Scientist: The target is the heme-degrading monooxygenase from Bacillus, possibly one domain of it: MIIVNNQVRVEKGSADHLVKRFNKQGQVEFMEGFLGMEVWVTQQTTDYDEVTIHTRWNRKEDFVNWTKSQAFGDAHAHGKAKPEGLLKNKITYYEVQVTRPALQKKKA
The binder is an antibody Fv, with heavy chain HC and light chain LC, each numbered sequentially: VH: QVQLQESGPGLVKPSQTLSLTCTVSGYSSEYYNSWNWIRQHPGKGLEWIGYIKLLDITSYNPSLKSRVTISRDTSKNQFSLKLSSVTAADTAVYYCARKDYEDFYWGQGTLVTVSS VL: DVVMTQSPLSLPVTLGQPASISCRSSQSLVSEQGNNYLEWFQQRPGQSPRLLIYGGSNRASGVPDRFSGSGSGTDFTLKISRVEAEDVGVYYCYQTIILSHTFGQGTKLEIK

Backbone model:
């Protein structure tokens, strides 16, 4: 399982605009090997807002295919302005090595 | 504003590898752009060579794919073109270009001549 | 590959008159969401190309309003409402709908 995080730093007060872009279904949900998306807002920042777009993929190739797809192009097209107050972003790729799923206890 | 500048040898001998570097300055988003190489033969039109995106994701013109490598050095804010086994047919002005959704930035171009 | 065909290849125009350049693609450039993956570039003599139109019809920043793009799918048109001397150059359409990007052959605009 592959994780790709896009950590976006924006001017203080601008996080809501970026979060709203992801508050609707897109085309990425239908891509082969897509396992899910979450949008995280970093807490306790003082001079900026920080939003992480977290995506999970079965294989690295599935993520690569998405970046080459019309689904990706459409999500980033339409003359959409850059996120309001964008300061910088960093993209980090992770290979998941260990997963420990939650389990339910049996009644003693 | 984003600015691009090509650099590299202007003369390459046949059968050698053409190697160019593009230095990018100004604001750059890692997620929303592609870094392209495009060439123009003397008196002819534009030909797309390929691009590189985040995580070193590449796509190449099928007619050149067997000879082309595009790579990035993010620490230097640079990306590079290597074209192997060149012939006189590869003589062209080579442009680097960066595509954003609303913008497309071009370098000034550099002439590469392939000659003995 | 997507073949991009421009017409005309040579376009002599009188100053102050309109100009129109056609671009046809061998397959559709529009996505299911209605986005056209078609750009127009201008290359003045001795200069690098510059973006005029993106998405088939959207004027790029700093481009005069006498330039407009129209069309969808396989047929696109670049129009100049009144040609000025600085508009001399070669105009290219360019598609990115598939991974192998392609340009049209170019249309050379000249002043009569």
């Amino acid at each position: 399982m592959i994780i790709v995080n896009n950590q976006v730093r924006v001017e203080k007060g601008s996080a809501d605009h970026l979060v709203k872009r992801f508050n609707k279904q897109g085309q990425v949900e239908f891509m082969e090997g897509f396992l899910g998306m979450e949008v995280w807002v970093t807490q306790q920042t003082t001079d900026y807002d920080e939003v992480t777009i977290h995506t999970r993929w079965n294989r690295k190739e599935d993520f690569v295919n998405w970046t080459k797809s019309q689904a990706f192009g459409d999500a980033h097209a339409h003359g959409k302005a850059k996120p309001e107050g964008l300061l910088k972003n960093k993209i980090t790729y992770y290979e998941v090595q260990v997963t420990r799923p939650a389990l339910q206890k049996k009644k003693a | 504003q984003v600015q691009l500048q090509e650099s590299g040898p202007g003369l390459v001998k046949p059968s050698q590898t053409l190697s160019l570097t593009c230095t990018v300055s100004g604001y750059s988003s890692e997620y929303y752009n592609s870094w392209n190489w495009i060439r123009q033969h003397p008196g002819k039109g534009l030909e797309w060579i390929g691009y590189i995106k985040l995580l070193d994701i590449t796509s190449y013109n099928p007619s050149l794919k067997s000879r082309v490598t595009i790579s990035r050095d993010t620490s230097k804010n640079q990306f590079s073109l290597k074209l192997s086994s060149v012939t006189a047919a590869d003589t062209a002005v080579y442009y680097c270009a960066r595509k954003d959704y609303e913008d497309f930035y071009w370098g000034q171009g550099t002439l590469v001549t392939v000659s003995s | 590959d997507v073949v991009m065909t421009q017409s005309p290849l040579s376009l002599p125009v009188t100053l102050g008159q309109p100009a129109s350049i056609s671009c046809r693609s061998s397959q559709s450039l529009v996505s299911e969401q209605g986005n056209n993956y078609l750009e127009w570039f201008q290359q003045r003599p001795g200069q690098s190309p510059r973006l005029l139109i993106y998405g088939g019809s959207n004027r790029a920043s700093g481009v005069p309003d006498r330039f407009s793009g129209s069309g969808s799918g396989t047929d696109f048109t670049l129009k100049i409402s009144r040609v000025e001397a600085e508009d001399v150059g070669v105009y290219y359409c360019y598609q990115t709908i598939i991974l192998s990007h392609t340009f049209g052959q170019g249309t050379k605009l000249e002043i009569k």
Where does it sit?

Colleague: On a target helix running from Phe63 to Asp74, the neighbouring strands around Asn6 and Leu87 to Tyr93, and the loop from His76 to Pro83. That gives a greasy patch beside a lysine-rich loop, with the acidic Asp74 at one side. HC covers the patch and the loop; LC CDR1 reaches Asp74. Both the structures and the binding effects here are computed, by scoring modelled interfaces, and none is measured. Whether any design really binds is unknown.

Scientist: Start with p.Tyr101Gln in HC CDR3 plus p.Tyr37Arg in LC CDR1. Is this variant predicted to bind more strongly than the reference, our starting design?

Colleague: No, predicted binding weakens greatly, and the reference stays. HC Tyr101 packs against target Ala77. LC Tyr37 packs on Gly73 and hydrogen-bonds to Asp74 and to the backbone of Gln70 and Asp74. With both replaced, the model settles on no reliable interface. Losing two aromatic rings probably matters, but the pair can't be separated.

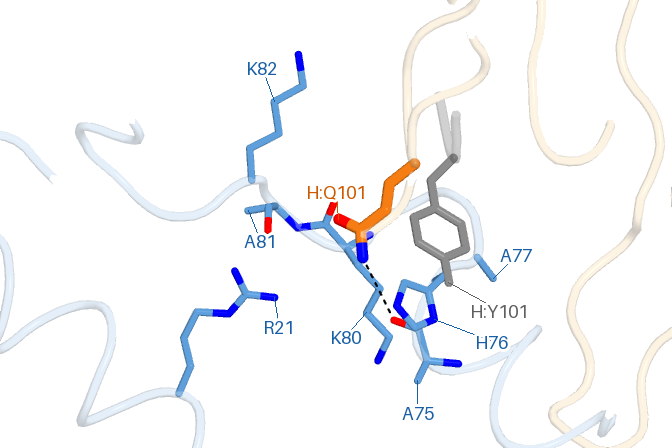
HC p.Tyr101Gln near target Ala77, Lys80 and Ala81, with the old side chain gray, the new one orange and the target's residues blue. Here and below, any dashes link polar atoms that lie close in one sampled model; a bond that most other predictions lack is treated as absent in the text.

Scientist: Next, p.Ser28Thr in HC CDR1, alone. Affinity-enhancing, affinity-reducing or neutral, by prediction?

Colleague: Affinity-enhancing, by a plain predicted margin, so it becomes the reference. Ser28 makes no steady contact. Thr28 packs on target Leu87 and pairs backbone to backbone with Asn89. Threonine's extra methyl group likely suits the greasy leucine.

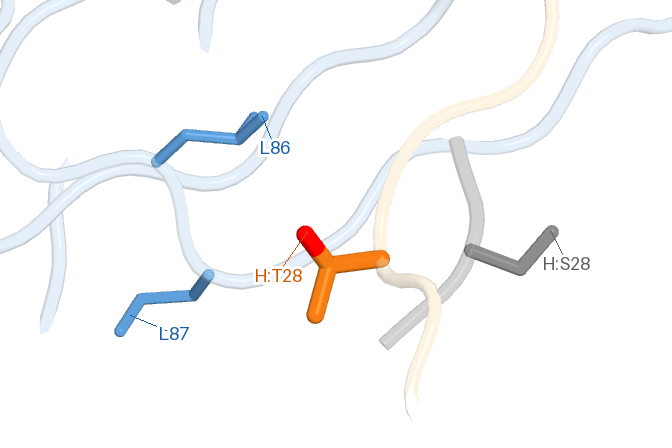
HC p.Ser28Thr beside target Leu86 and Leu87.

Scientist: On top of that, p.Ser29Arg and p.Tyr31Phe, both in HC CDR1. Positive, negative or null for predicted affinity?

Colleague: Negative, most likely, by a plain margin; the reference stands. Phe31 keeps Tyr31's packing on target Asn6, Phe63, Phe72 and Ile91, but loses the hydrogen bond to Trp66. Arg29 gains a backbone hydrogen bond to Asn89. Elsewhere, HC Asp100 loses its salt bridge with target Lys82. That lost charge pairing may explain the drop, though neither edit can be blamed alone.

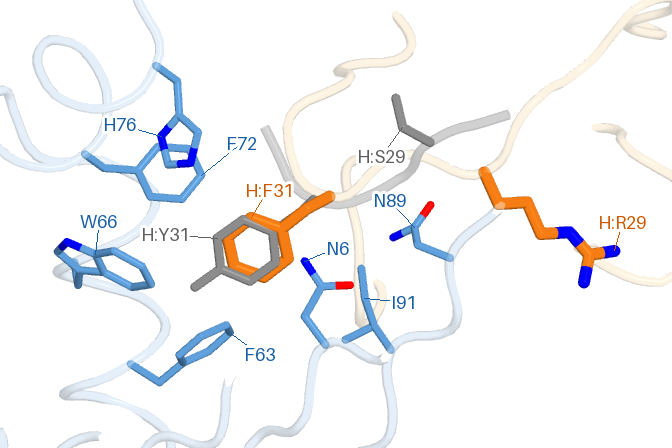
HC p.Tyr31Phe and p.Ser29Arg near target Phe63, Trp66, Phe72 and Asn89.

Scientist: Before I shortlist p.Glu30Phe and p.Tyr31Arg in HC with p.Tyr37Leu in LC: is the trio predicted to hurt binding?

Colleague: Yes, predicted binding suffers badly, and the reference is unchanged. HC Glu30 holds target Asn89 through its backbone, HC Tyr31 sits among Phe63, Phe72 and Ile91, and LC Tyr37 anchors at Asp74. No dependable interface survives the three edits. One plausible factor is Arg31, which puts a charge where the target is mostly greasy.

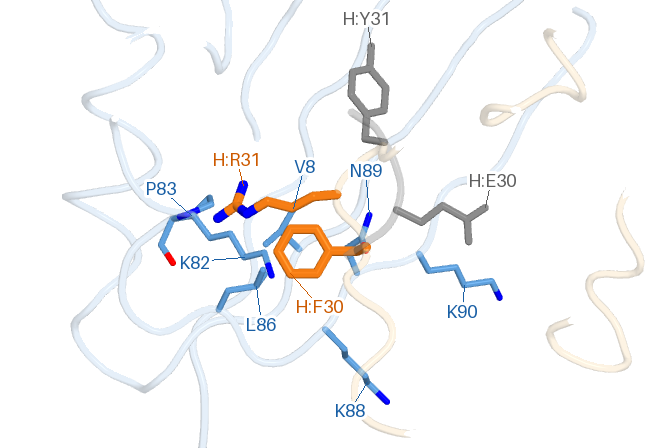
HC p.Tyr31Arg and p.Glu30Phe laid onto the earlier design's pose, near target Pro83, Leu86 and Asn89.

Scientist: Now three HC edits: p.Tyr31Thr, p.Leu55Asp and p.Asp100Gly. Is stronger binding predicted than for the reference?

Colleague: No, the prediction is much weaker binding, so the reference holds. Tyr31 fills the greasy patch, Leu55 packs on target Phe63 and Tyr93, and Asp100 pairs with Lys82. The modelled interface falls apart without them. Asp55 would set a negative charge against two aromatic rings, a likely contributor among three.

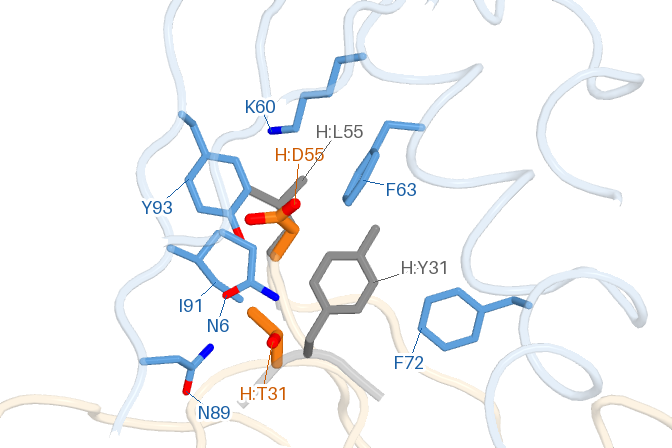
HC p.Tyr31Thr and p.Leu55Asp laid onto the earlier design's pose, near target Phe63, Phe72, Ile91 and Tyr93.

Scientist: How would you classify p.Thr28Ser in HC with p.Tyr54Gln and p.Leu99Phe in LC?

Colleague: Neutral, as predicted; the reference isn't replaced. Ser28 gives up Leu87 and only grazes Asn89. Gln54 loses Tyr54's packing on target Gly79, and Phe99 touches Lys68 more lightly than Leu99 did. Against that, HC Thr58 gains a backbone hydrogen bond to Lys68, and LC Ile97 packs on Gln70. These gains may offset the losses, but the contacts don't settle it.

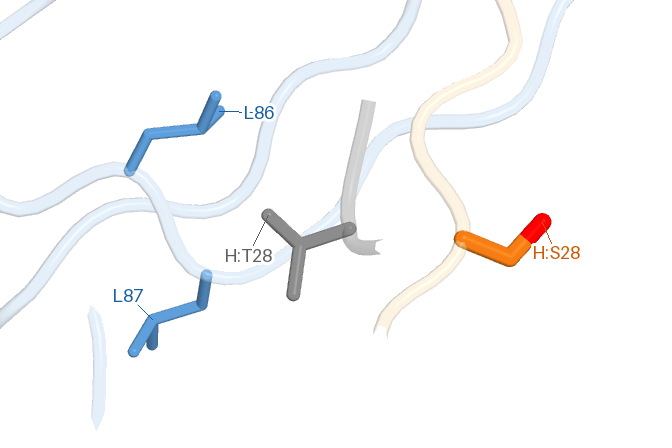
HC p.Thr28Ser beside target Leu86 and Leu87.

Scientist: Then p.Glu102Arg in HC CDR3, by itself. Positive, negative or null for predicted affinity?

Colleague: Negative, most likely, by a plain margin, and the reference remains. Glu102 only brushes target Lys80, Ala81 and Lys82; Arg102 packs on Ala81. But Asp100 loses its salt bridge with Lys82, and HC Tyr32 lets go of Ala75. The lost salt bridge is the likeliest cost.

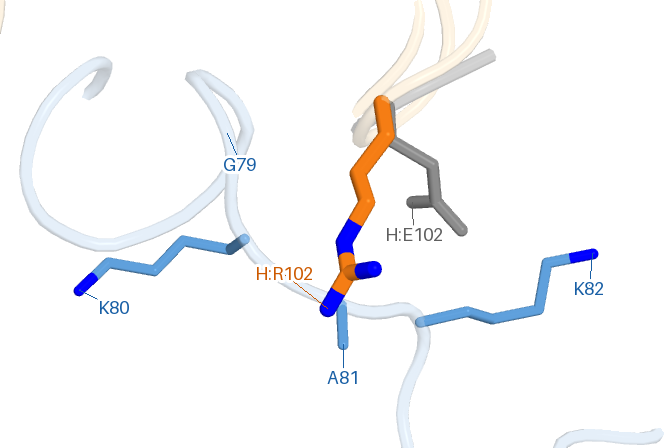
HC p.Glu102Arg near target Gly79, Lys80, Ala81 and Lys82.

Scientist: And p.Ser31Tyr in LC CDR1, alone: is it predicted to hurt binding?

Colleague: Yes, severely, in the predictions; the reference stays put. Ser31 is small, packs on target Gln70 and hydrogen-bonds to Asp74. With tyrosine there, no trustworthy interface forms. The extra bulk is probably too much for this spot.

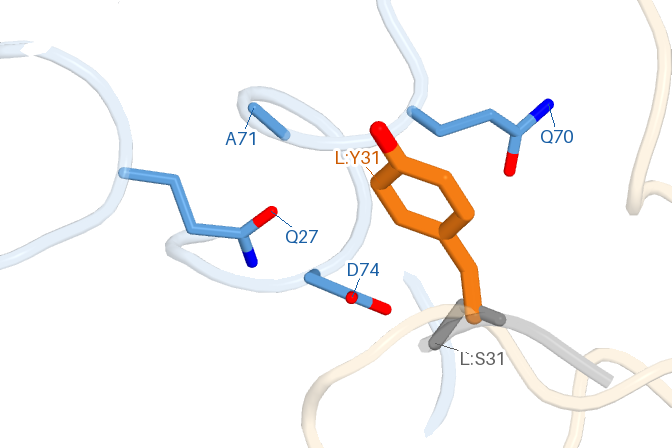
LC p.Ser31Tyr near target Gln27, Gln70 and Asp74.

Scientist: What about p.Tyr32Lys and p.Glu102Ser, both in HC? Is binding predicted to be stronger than the reference's?

Colleague: No, it is predicted to be far weaker, so nothing carries forward. Tyr32 packs on target Phe72, Ala75 and His76, while Glu102 has only slight contacts. The modelled interface is lost. Swapping an aromatic ring for a charged chain against Phe72 is the likelier problem, though the edits came together.

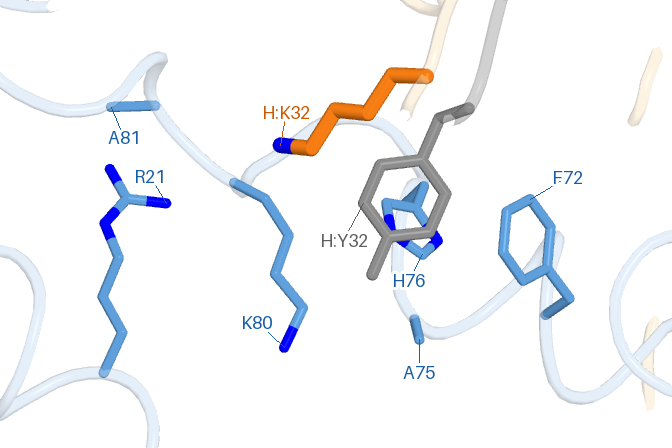
HC p.Tyr32Lys near target Phe72, Ala75 and His76.

Scientist: Here p.Glu102Arg in HC returns, now with p.Leu99Val in LC CDR3. Which class does the prediction put it in?

Colleague: Affinity-enhancing, by a plain predicted margin, and the pair joins p.Ser28Thr in the reference. Arg102 now hydrogen-bonds to the backbone of target Gly79 and packs on Lys80 and Ala81. Val99 drops Leu99's packing on Lys68. HC Leu55 also reaches Ile91, while Tyr31 loses its bond to Trp66. Arg102 alone was predicted to be worse, so the gain belongs to the combination; p.Leu99Val alone is untested, and the contacts don't show why it helps.

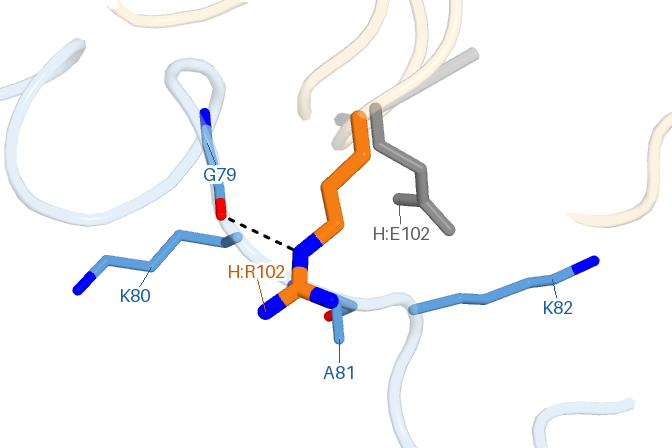
HC p.Glu102Arg near target Gly79, Lys80, Ala81 and Lys82, from the variant that pairs it with LC p.Leu99Val.

Scientist: Add three HC edits to that: p.Ser29Asn, p.Lys53Phe and p.Tyr101His. Positive, negative or null for predicted affinity?

Colleague: Positive, most likely, by a plain margin; all three enter the reference. Asn29 packs on target Leu86 just as Ser29 did. Lys53's hydrogen bond to the backbone of Thr67 gives way to Phe53 packing on Thr67 and Phe72. His101 packs on Ala77, Ala81 and Lys82 and hydrogen-bonds to the backbone of Lys80 and Lys82; Tyr101 only packed. Tyr31 shifts from Asn6 and Phe72 towards Pro83 and Leu86. Phe53's greasy match to Phe72 probably helps, but the three edits share the credit.

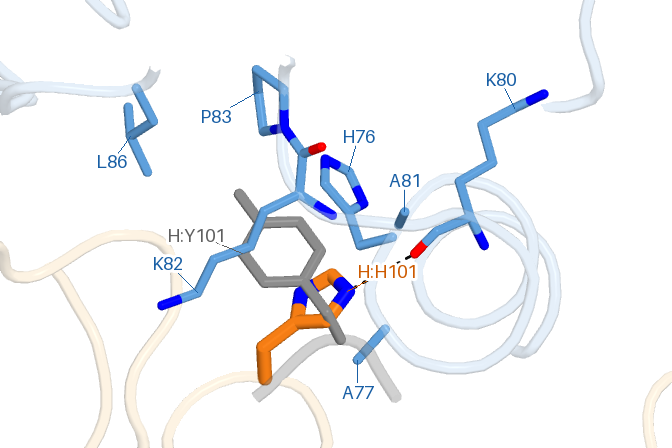
HC p.Tyr101His near target Ala77, Lys80, Ala81 and Lys82.

Scientist: Back to LC CDR1, with p.Tyr37Thr and p.Glu39Ser. Is this pair predicted to hurt binding?

Colleague: Yes, a large predicted loss, and the reference is kept. Tyr37 now packs on target His78 as well as Gly73, and keeps its hydrogen bonds at Gln70 and Asp74. Glu39 barely meets His78. The model finds no convincing interface for the pair. Threonine keeps a hydroxyl but has no ring, which may be the main deficit.

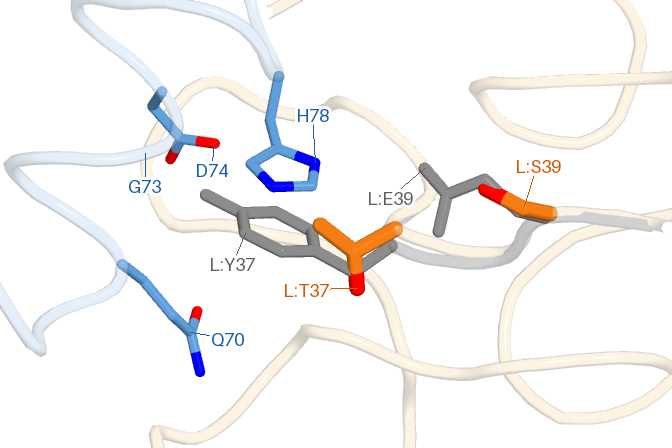
LC p.Tyr37Thr and p.Glu39Ser laid onto the earlier design's pose, near target Gln70, Gly73, Asp74 and His78.

Scientist: Just p.Glu32Arg in LC CDR1, then. Does it come out with stronger predicted binding?

Colleague: No, far weaker binding is predicted, and the reference stays. Glu32 only skims target Gln70, so its contacts don't explain so large a drop. The edit does reverse the charge, but how that does the damage is unclear.

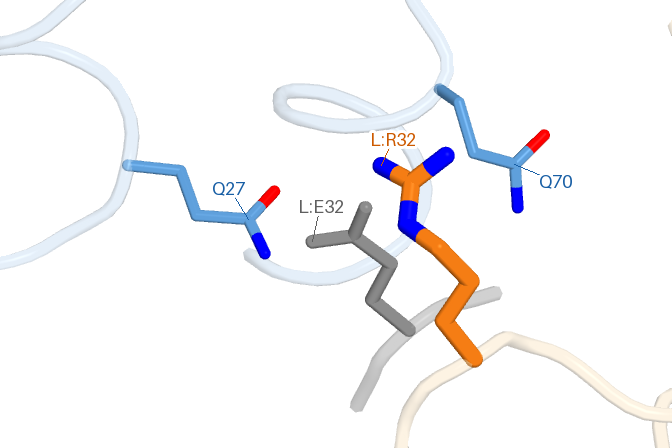
LC p.Glu32Arg near target Gln27 and Gln70.

Scientist: And p.Ser31Asn with p.Tyr37Arg, both in LC: enhancing, reducing or neutral?

Colleague: Affinity-reducing, and heavily so in the predictions; the reference is untouched. Both original residues hydrogen-bond to target Asp74, and Tyr37 also packs on Gly73 and His78. No clear interface is modelled with the replacements. Arginine could in principle attract Asp74, yet it lacks tyrosine's aromatic ring, which may count for more.

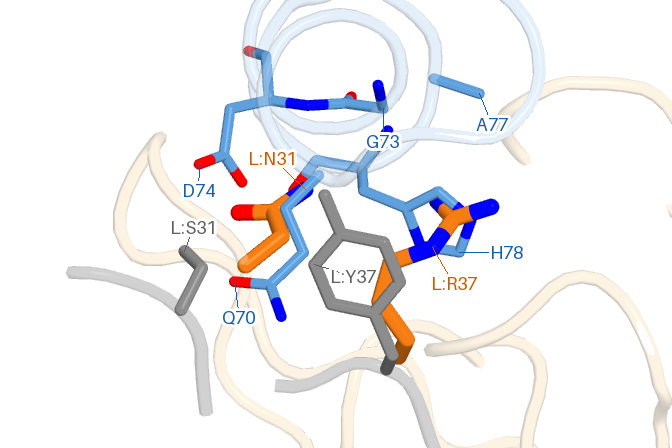
LC p.Tyr37Arg and p.Ser31Asn laid onto the earlier design's pose, near target Gln70, Gly73, Asp74 and His78.

Scientist: Then p.Thr28Ser in HC with p.Asn35Ser and p.Tyr37Ile in LC. How do you rate it for predicted affinity?

Colleague: Negative, most likely, and by a wide margin; the reference doesn't change. Thr28 now only grazes target Leu87 and Lys88. Asn35 hydrogen-bonds to Asp74 and packs on His78, next to Tyr37's contacts. The modelled interface doesn't hold. Isoleucine is greasy but can't hydrogen-bond through its side chain, a likely part of the loss.

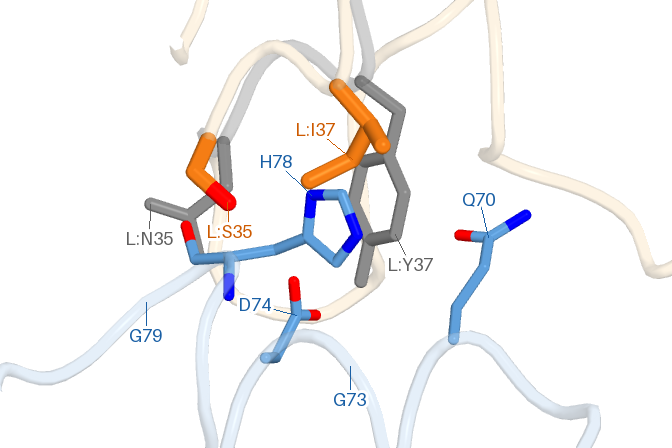
LC p.Tyr37Ile and p.Asn35Ser laid onto the earlier design's pose, near target Gln70, Gly73, Asp74 and His78.

Scientist: So which design comes out on top?

Colleague: The reference carrying p.Ser28Thr, p.Ser29Asn, p.Lys53Phe, p.Tyr101His and p.Glu102Arg in HC and p.Leu99Val in LC. It is predicted to bind far better than the start: VH: QVQLQESGPGLVKPSQTLSLTCTVSGYTNEYYNSWNWIRQHPGKGLEWIGYIFLLDITSYNPSLKSRVTISRDTSKNQFSLKLSSVTAADTAVYYCARKDHRDFYWGQGTLVTVSS VL: DVVMTQSPLSLPVTLGQPASISCRSSQSLVSEQGNNYLEWFQQRPGQSPRLLIYGGSNRASGVPDRFSGSGSGTDFTLKISRVEAEDVGVYYCYQTIIVSHTFGQGTKLEIK

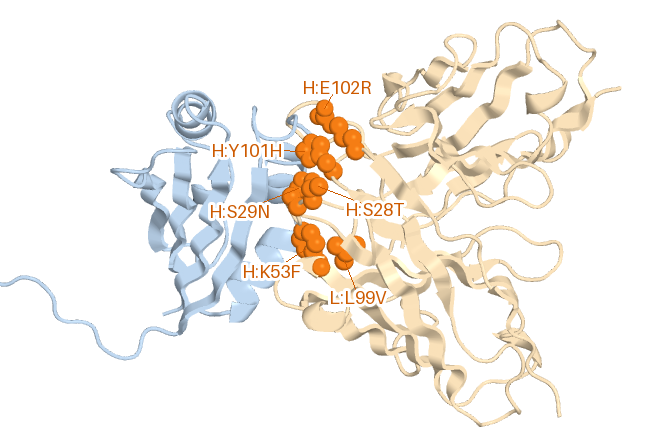
The whole final complex, with the target pale blue, the binder pale orange and the side chains that differ from the start as orange spheres.

Scientist: What does this target want from a binder?

Colleague: The predictions favor three things.

First, greasy and aromatic HC side chains over the patch around target Phe63, Phe72 and Ile91: Tyr31, Tyr32, Phe53, Leu54, Leu55 and Ile57. Every variant that put a charge at 31, 32 or 55 fell far, though always alongside other edits. Even phenylalanine at 31 came with a loss, in company with Arg29.

Second, HC CDR3 side chains that suit the lysine-rich loop: Asp100 to pair with Lys82, and His101 and Arg102 to hydrogen-bond to the loop's backbone. Arg102 depends on context, being worse alone and better with LC Val99.

Third, an intact LC CDR1 around Asp74. Keep Tyr37: arginine, leucine, threonine and isoleucine all came with large losses, though never tested alone. Keep Ser31 small, since tyrosine alone was enough to lose the interface, and leave Glu32 in place, since arginine alone did the same.

HC Thr28 is a softer preference: it helped alone, yet returning to serine within a mixed variant cost nothing clear.